# Nanobody replacements against a methyltransferase type 11 domain protein

The target was a methyltransferase type 11 domain-containing protein from Actinomycetes.

Target sequence: MPARTAYHDDLGDHFARHAADSPYNAYVDRPAMLDLAGDVTGAKILDVGCGAGHYTAELLDRGAEVVGVDGSAALIRHARARTGGRADLRLHDLEEPLDLPDGAFDGALCALVLHHITRRAQLLGELRRVLRPGGWLLISTTHPTADWVHFGDSYFTDEWVDLPVGGPLSIHYQRATLEMFLTEVLSAGFVLERLIEPVPVPSLREVDPAAYEKLTRRPSFVGVRLLRL

Starting nanobody binder, numbered sequentially: EVQLVESGGGLVQPGGSLRLSCAASGFKLYAYLMSWVRQAPGKGLEWIGRINSDGIIDYNPSLESLVTISRDNSKNTLYLQMNSLRAEDTATYYCARRNEYGPFGGSGFEYWGQGTTVTVSS

This is the structural model for those sequences.
């Protein structure tokens, strides 16, 4: 069941702990995606693949009502601890239809999740279904131009690849060009409102000056704000 | 410049204990997924465990009863406590920082220390 995304088999809890926070998430993706969300006061938001609850906690502190879903029981336990019971956090395999009502949400956040999903069209269709008309969807993913030299010399490949993450474990995901990514989200019936290519916030310079210099010069993530009409 | 320097290795008798240190410079240790790995003579690398930026610690199940990972953020230092040591724990021990990018983070380890050698012998 959960084992088809990000290796949620007997070692899935181990992988889920690997997907916990990093300076690239904390200093690049998360600040940019929260800024892209805008004013969320009083909004009901779905955090798709909520992980250890970092985005959920920030949304709660900004006055949102949050429902979070993730396929990892270990990450959900950590997210519950982080949010102090203030969010509705559910264990759910993202390869399966969401168990959520039509039109229930003002917005949804799918940060650094989609590239781990095999049934992307199904998930996007479910996200459109659970958003109210006029609701928004934020997606972030690794920038398509950031990875191709690692796996060969062609940007124009869509192969599945495995990345080691420590010990016997690896991450399994499908590469995509920017065109493939955008075509897929637009084909699900969303309208593109904004695209961002975030750079690190200045505080990363104090944490890791070398990473700050690299990430201000090279793409790392791409984010989109999409609208359900 | 990013550097990792392990210390605290040496000769220890079977059943003994040892604490290894990994001093980091050029970055804040708490912001990264950090791992301990080892290599016994003539063998490949074996992952011991890791600690991530949230303080979540994860161990190789075969070693979990023997080791404890911790860190001291004020000293920017990672530790590996090893207990009930056996002859098969003789190895060079390394700390390593996960390569954060890569296309999806975590494509191995970008920075390694030079290692510290532990010999378990009577």
């Amino acid at each position: 069941m959960p084992a088809r995304t990000a290796y949620h088999d007997d070692l899935g809890d181990h992988f889920a702990r690997h997907a916990a926070d990093s300076p690239y998430n904390a200093y690049v993706d998360r600040p940019a995606m929260l800024d892209l969300a805008g004013d969320v006061t009083g909004a009901k938001i779905l955090d798709v693949g909520c992980g250890a609850g970092h985005y959920t906690a920030e949304l709660l502190d900004r006055g949102a009502e949050v429902v979070g879903v993730d396929g990892s029981a270990a990450l959900i336990r950590h997210a519950r601890a982080r949010t102090g019971g203030r969010a509705d956090l559910r264990l759910h395999d993202l390869e399966e239809p969401l168990d959520l009502p039509d039109g229930a949400f003002d917005g949804a956040l799918c940060a650094l999740v989609l590239h781990h999903i095999t049934r992307r069209a199904q998930l996007l269709g479910e996200l459109r279904r659970v958003l109210r008309p006029g609701g928004w969807l934020l997606i972030s993913t690794t920038h398509p131009t950031a990875d191709w030299v690692h796996f060969g010399d062609s940007y124009f490949t869509d192969e599945w690849v495995d990345l080691p993450v420590g010990g016997p474990l690896s991450i399994h995901y499908q590469r995509a060009t920017l065109e493939m990514f955008l075509t897929e989200v637009l084909s699900a019936g969303f309208v593109l409102e904004r695209l961002i290519e975030p750079v690190p916030v200045p505080s990363l310079r104090e944490v890791d000056p070398a990473a700050y210099e690299k990430l201000t010069r090279r793409p790392s993530f791409v984010g989109v704000r999409l609208l359900r009409l | 410049e990013v550097q990792l320097v392990e210390s605290g290795g040496g000769l220890v008798q079977p059943g003994g204990s040892l604490r290894l240190s990994c001093a980091a410079s050029g970055f804040k240790l708490y912001a990264y997924l950090m791992s301990w790995v080892r290599q016994a003579p003539g063998k490949g690398l074996e992952w011991i465990g890791r600690i991530n930026s949230d303080g979540i610690i994860d161990y190789n199940p075969s070693l979990e009863s023997l080791v404890t990972i911790s860190r001291d953020n004020s000293k920017n230092t990672l530790y590996l406590q090893m207990n009930s040591l056996r002859a098969e724990d003789t190895a060079t021990y390394y700390c390593a920082r996960r390569n954060e990018y890569g296309p999806f983070g975590g494509s191995g380890f970008e920075y390694w220390g030079q290692g510290t050698t532990v010999t378990v012998s009577s």

All structures and binding outcomes here were computed, not measured.

## Variant 1: Y30T, R97K, F104G

With Y30T, R97K and F104G, the binder ranked lower than the start. Its R97 had formed a salt bridge with target D208, F104 had rested against target H115, L163 and Y173, and Y30 had grazed target V207. Removing the F104 ring may have cost packing, but no reliable pose emerged.

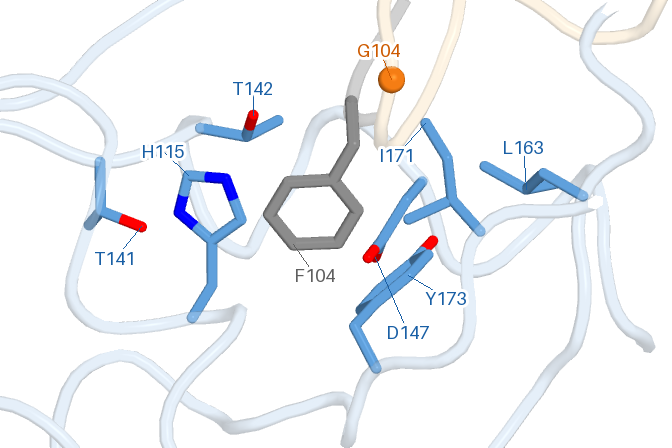
F104G overlaid on the earlier pose near target H115, L163 and Y173, with the old side chain gray, the new orange and target residues blue. The close-ups each come from a single predicted structure, whose polar contacts are dashed; the text counts only contacts that most of the models share.

## Variant 2: D54Y

D54Y greatly reduced predicted binding. Although close to the like-charged target D21, this CDR2 aspartate had hydrogen-bonded to target H54 and paired with target R82. The variant could not be placed confidently, so lost charge and added bulk were only possible causes.

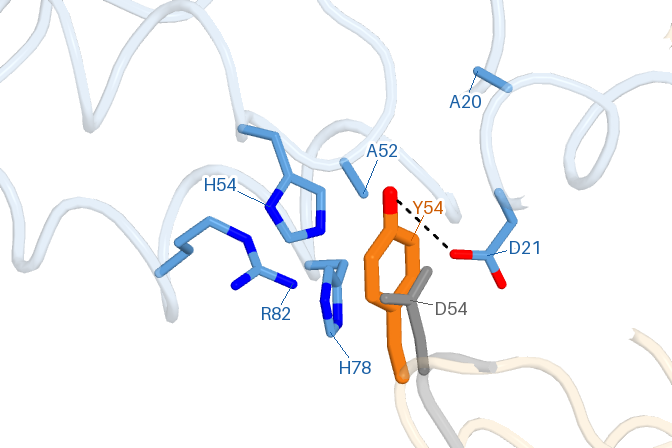
D54Y with target D21, H54 and R82.

## Variant 3: L33E

L33E was predicted to be tolerated and was not kept. The CDR1 glutamate preserved leucine's contact with target H18 and added a hydrogen bond, perhaps just repaying the cost of taking a charge out of water.

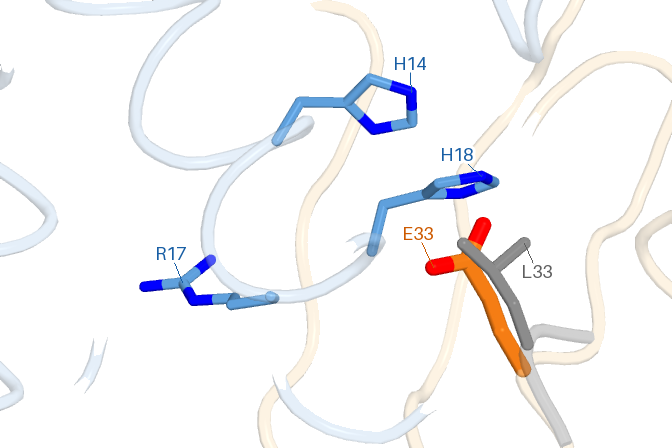
L33E with target H14, R17 and H18.

## Variant 4: F27N, K28F

Together, F27N and K28F were predicted to be highly damaging. In CDR1, F27 had leaned on target D208, while K28 had met target V207 through packing and a backbone hydrogen bond. Without a dependable new pose, neither replacement could be singled out.

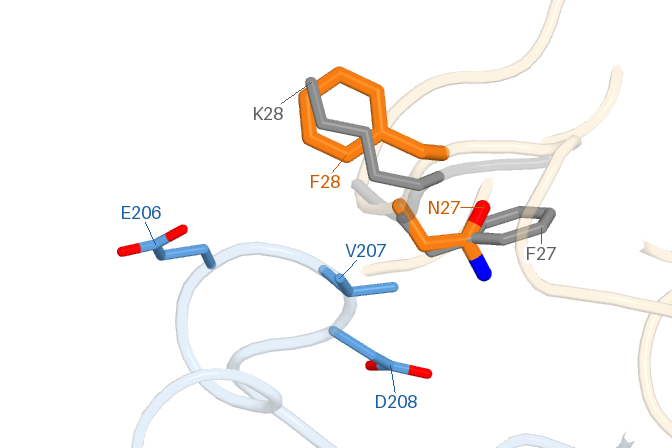
F27N and K28F with target E206, V207 and D208.

## Variant 5: Y101G, F104Y

Y101G with F104Y left predicted binding essentially unchanged, and the start remained the best design so far. The binder moved, loosening CDR3 contacts between position 101 and target Y24, and between position 104 and target H115, L163 and Y173. The contacts did not explain this tolerance.

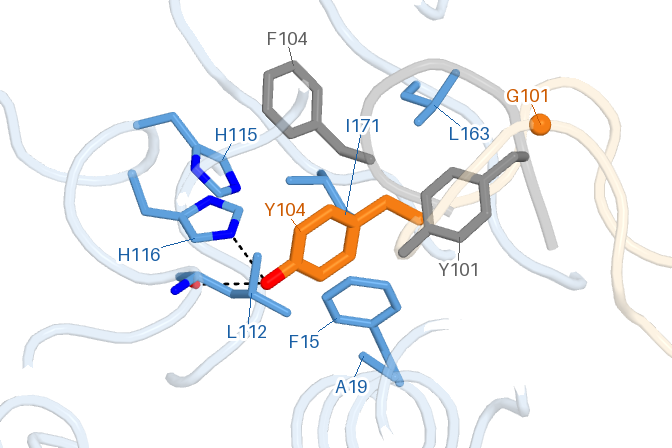
Y101G and F104Y with target H115, L163 and I171.

## Variant 6: R50H, F104Y

The variant carrying R50H and F104Y ranked higher and became the best design so far. In CDR2, H50 stayed against target H18 without arginine's hydrogen bonds to target H14 and H18. Binder Y104 lay against target H115 and H116, while binder E100 and S107 gained contacts with target P23 and L163, respectively. A compact ring may have suited target H18, although neither replacement was tested alone.

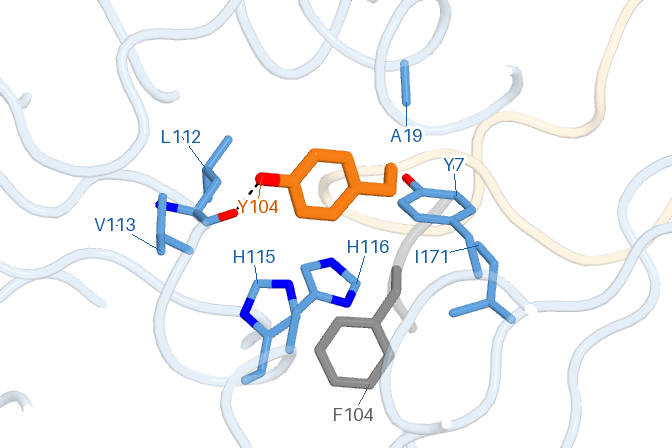
F104Y near target H115 and H116, with the old binder overlaid on the new pose.

## Variant 7: D54F, Y104H, F109Y

Predicted affinity decreased sharply with D54F, Y104H and F109Y. Previously, binder Y104 had touched target H115 and H116, and binder F109 target G166. The new pose was uncertain, but as in variant 2, an aromatic residue at 54 could not supply the salt bridge to target R82, a plausible contributor.

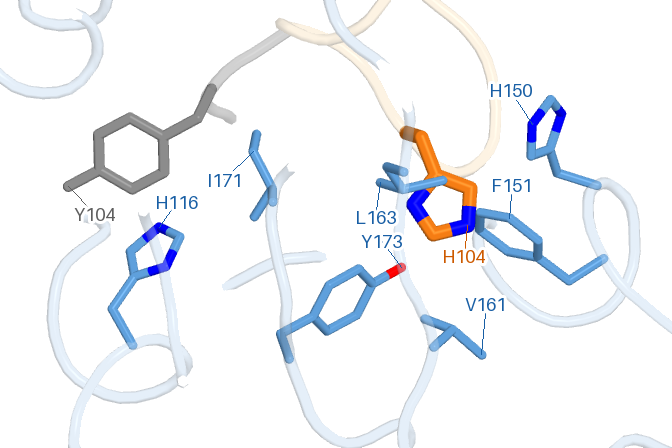
Y104H overlaid on the earlier pose near target H116, L163 and Y173.

## Variant 8: D54E, D58R, Y101F

D54E, D58R and Y101F were predicted to destabilize the complex. Binder E54 still paired with target R82, but reversing the charge at 58 removed a salt bridge to target R17. In the altered pose, the ring at 101 left target D147, H150 and F151 for Y24, A146 and S220. Binder G108 also lost its backbone hydrogen bond with target P164.

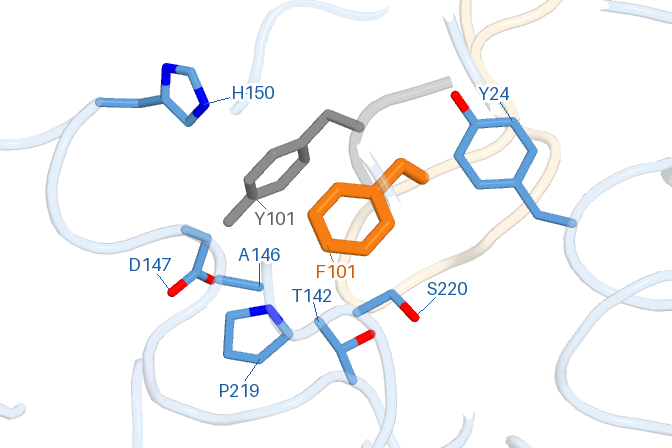
Y101F with target Y24, A146, D147 and S220.

## Variant 9: D58L, G108V

Combining D58L and G108V reduced predicted binding. Leucine gave up aspartate's polar bonds to target H14 and R17. In CDR3, V108 touched target P164 and V165 but lacked glycine's backbone hydrogen bond. The binder repositioned, possibly because branched valine restricted the loop.

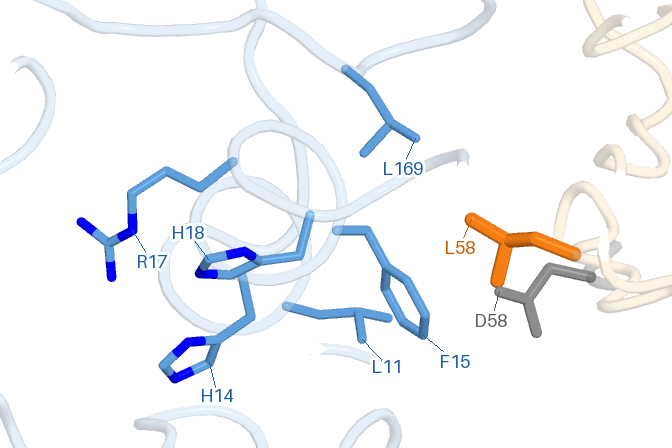
D58L with target L11, H14, F15 and R17.

## Variant 10: Y101W, Y104W, F109M

The ranking hardly moved with Y101W, Y104W and F109M, and none was retained. Binder W104 spread onto target T142, L163, I171 and Y173. However, W101 lacked tyrosine's hydrogen bond to target D147, and M109 let go of target G166, so gains and losses may have cancelled.

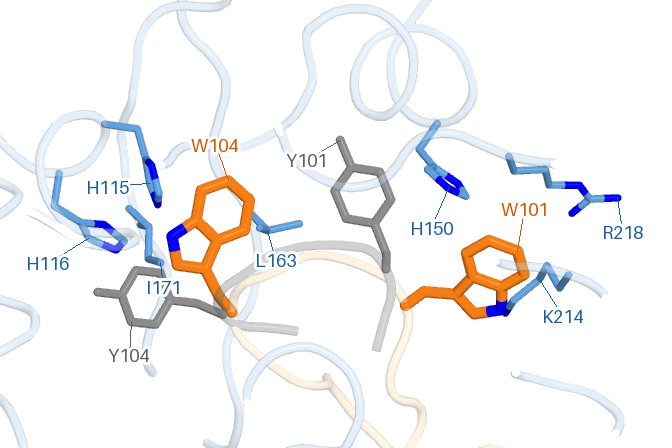
Y101W and Y104W with target H115, H150, L163 and K214.

## Variant 11: H50R, F109Y

H50R with F109Y ranked lower than the best design so far. The restored arginine hydrogen-bonded to target H18 and the H14 backbone, but the binder settled differently: Y109 only brushed target V165 and G166, and binder G108 lost its bond to target P164. Either replacement could have been responsible.

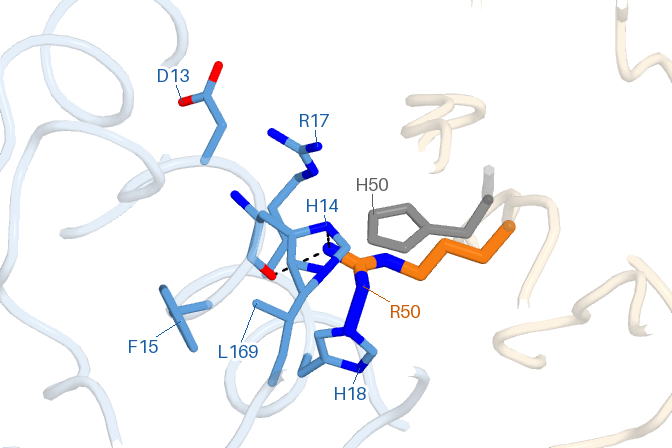
H50R with target H14, R17 and H18.

## Variant 12: E100A

Predicted binding was about the same after E100A, which was not kept. This CDR3 position lost its contact with target P23 and a backbone hydrogen bond to target Y24, yet still touched Y24. The carboxylate therefore seemed dispensable.

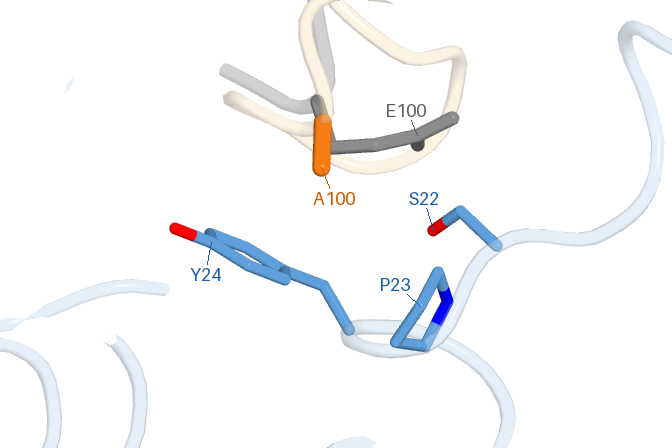
E100A with target S22, P23 and Y24.

## Variant 13: P103M

P103M increased predicted affinity and was carried forward. The CDR3 proline had sat against target L112, T142 and F221, whereas methionine reached target K214. Binder E100 gained a hydrogen bond to target S22, while binder S107 and G108 lost their interactions with target L163 and P164. Releasing proline's backbone constraint may have allowed a better loop arrangement.

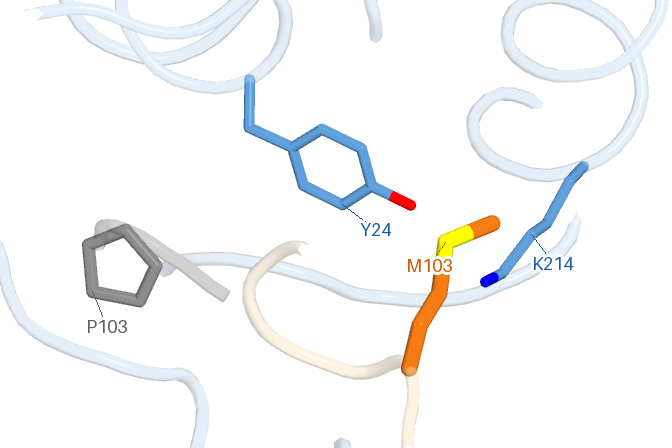
P103M near target Y24 and K214, with the old binder overlaid on the new pose.

## Variant 14: D58L, R98N, Y101F

D58L, R98N and Y101F were predicted to be advantageous, and all entered the best design so far. Binder F101 kept tyrosine's contacts with target I171 and F221 and added H115, T142 and Y173. Binder N98 hydrogen-bonded to the target V165 backbone, and L58 rested on target H14.

Shedding the hydroxyl may have helped the ring fit this partly nonpolar patch. However, D58L and Y101F had each appeared in lower-ranking variants, so any benefit from them probably depended on the surrounding sequence.

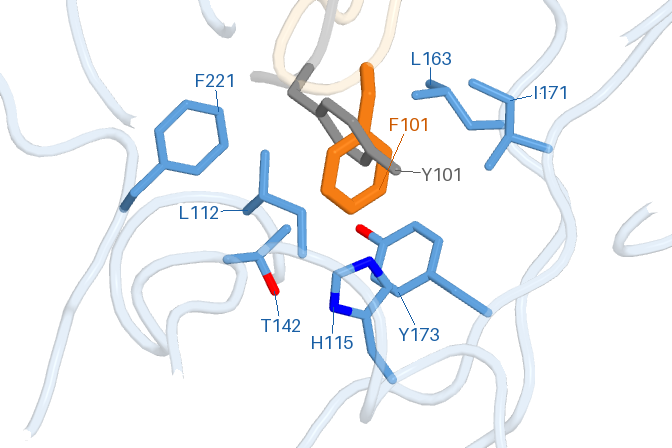
Y101F with target H115, T142, I171, Y173 and F221.

## Variant 15: Y30S, L58D, M103P

Y30S, L58D and M103P were predicted to be damaging. Binder D58 regained its salt bridge with target R17, and S30 made no lasting contact. Position 103 moved from target Y24 to D147 and H150, which binder Y104 stopped contacting. Proline may thus have displaced its neighbor, consistent with variant 13.

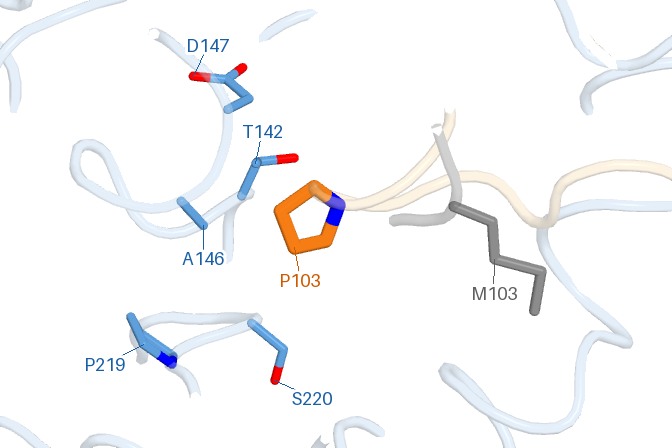
M103P near target A146 and D147, with the old binder overlaid on the new pose.

## Variant 16: N52W, F101Y, F109N

With N52W, F101Y and F109N, the design ranked far lower. In CDR2, W52 touched target D21 as well as H18, but Y101 left the patch around target I171 and F221, and N109 lost target G166. The displaced binder also lost hydrogen bonds from N98 and N99 to the target backbone. These widespread losses likely outweighed the added contact.

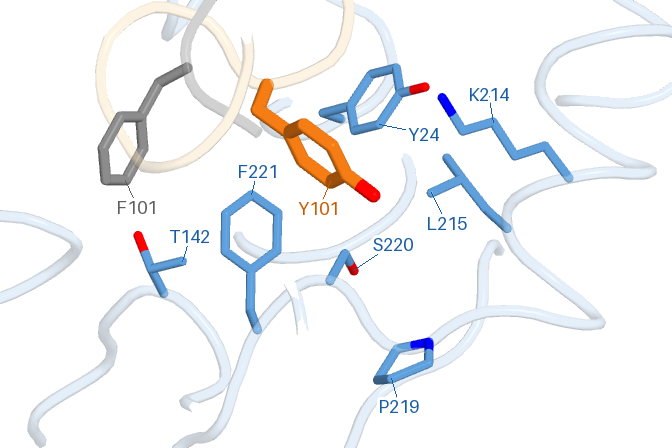
F101Y with target Y24, T142 and F221.

## Variant 17: G108D

G108D decreased predicted affinity. Both residues only skimmed target P164, V165 and G166, so direct contacts did not explain the result. Aspartate may have reshaped CDR3: among other shifts, binder N99 gained a backbone hydrogen bond with target V165, while Y104 lost contact with target D147.

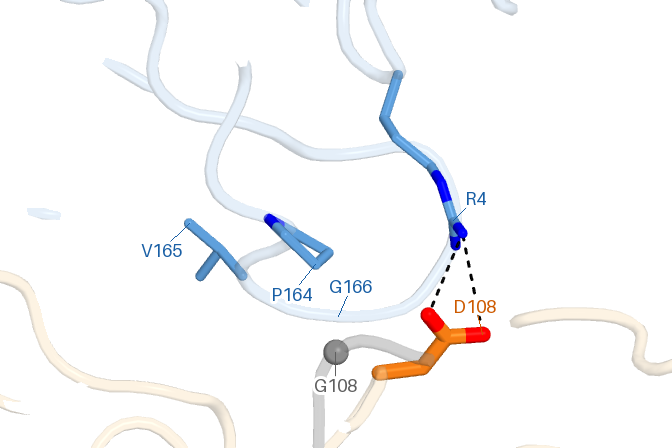
G108D with target P164, V165 and G166.

## The resulting design

Variant 14 was the best overall, carrying R50H, D58L, R98N, Y101F, P103M and F104Y. It ranked far higher than the start, with a confidently predicted interface.

Final sequence: EVQLVESGGGLVQPGGSLRLSCAASGFKLYAYLMSWVRQAPGKGLEWIGHINSDGIILYNPSLESLVTISRDNSKNTLYLQMNSLRAEDTATYYCARNNEFGMYGGSGFEYWGQGTTVTVSS

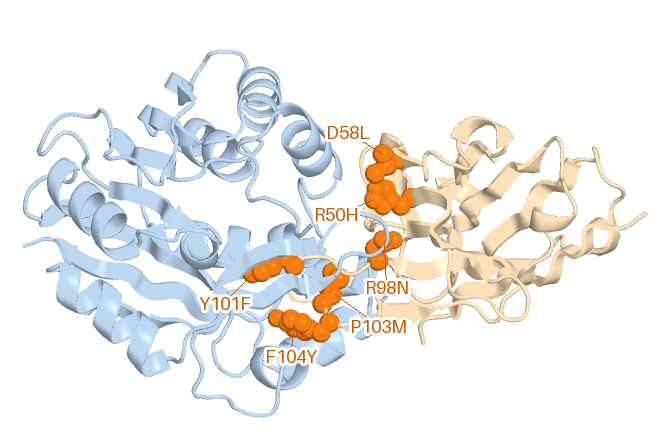
The final complex, with the target pale blue, the binder pale orange and side chains differing from the start as orange spheres.

## What the predictions favored

In CDR3, the predictions favored phenylalanine at 101 against target H115, T142, I171, Y173 and F221, and tyrosine at 104 against target D147, H150, F151 and L163. Asparagines at 98 and 99 bonded to the target backbone at V165 and P164. Flexible methionine at 103, finally beside target Y24, was the only improvement isolated by a single replacement.

Elsewhere, binder F27, Y32 and positively charged R97 gathered around target D208, K28 held target V207, and acidic E110 paired with target K214. Binder H50 and N52 met target H18, and nonpolar L58 covered target H14.

The predictions disfavored proline at binder position 103, aromatic residues at 54, and replacing glycine at 108 with aspartate or, less certainly, valine. Changing F27 and K28 together also fared badly. Extra hydrogen bonds or larger rings did not reliably improve predicted binding.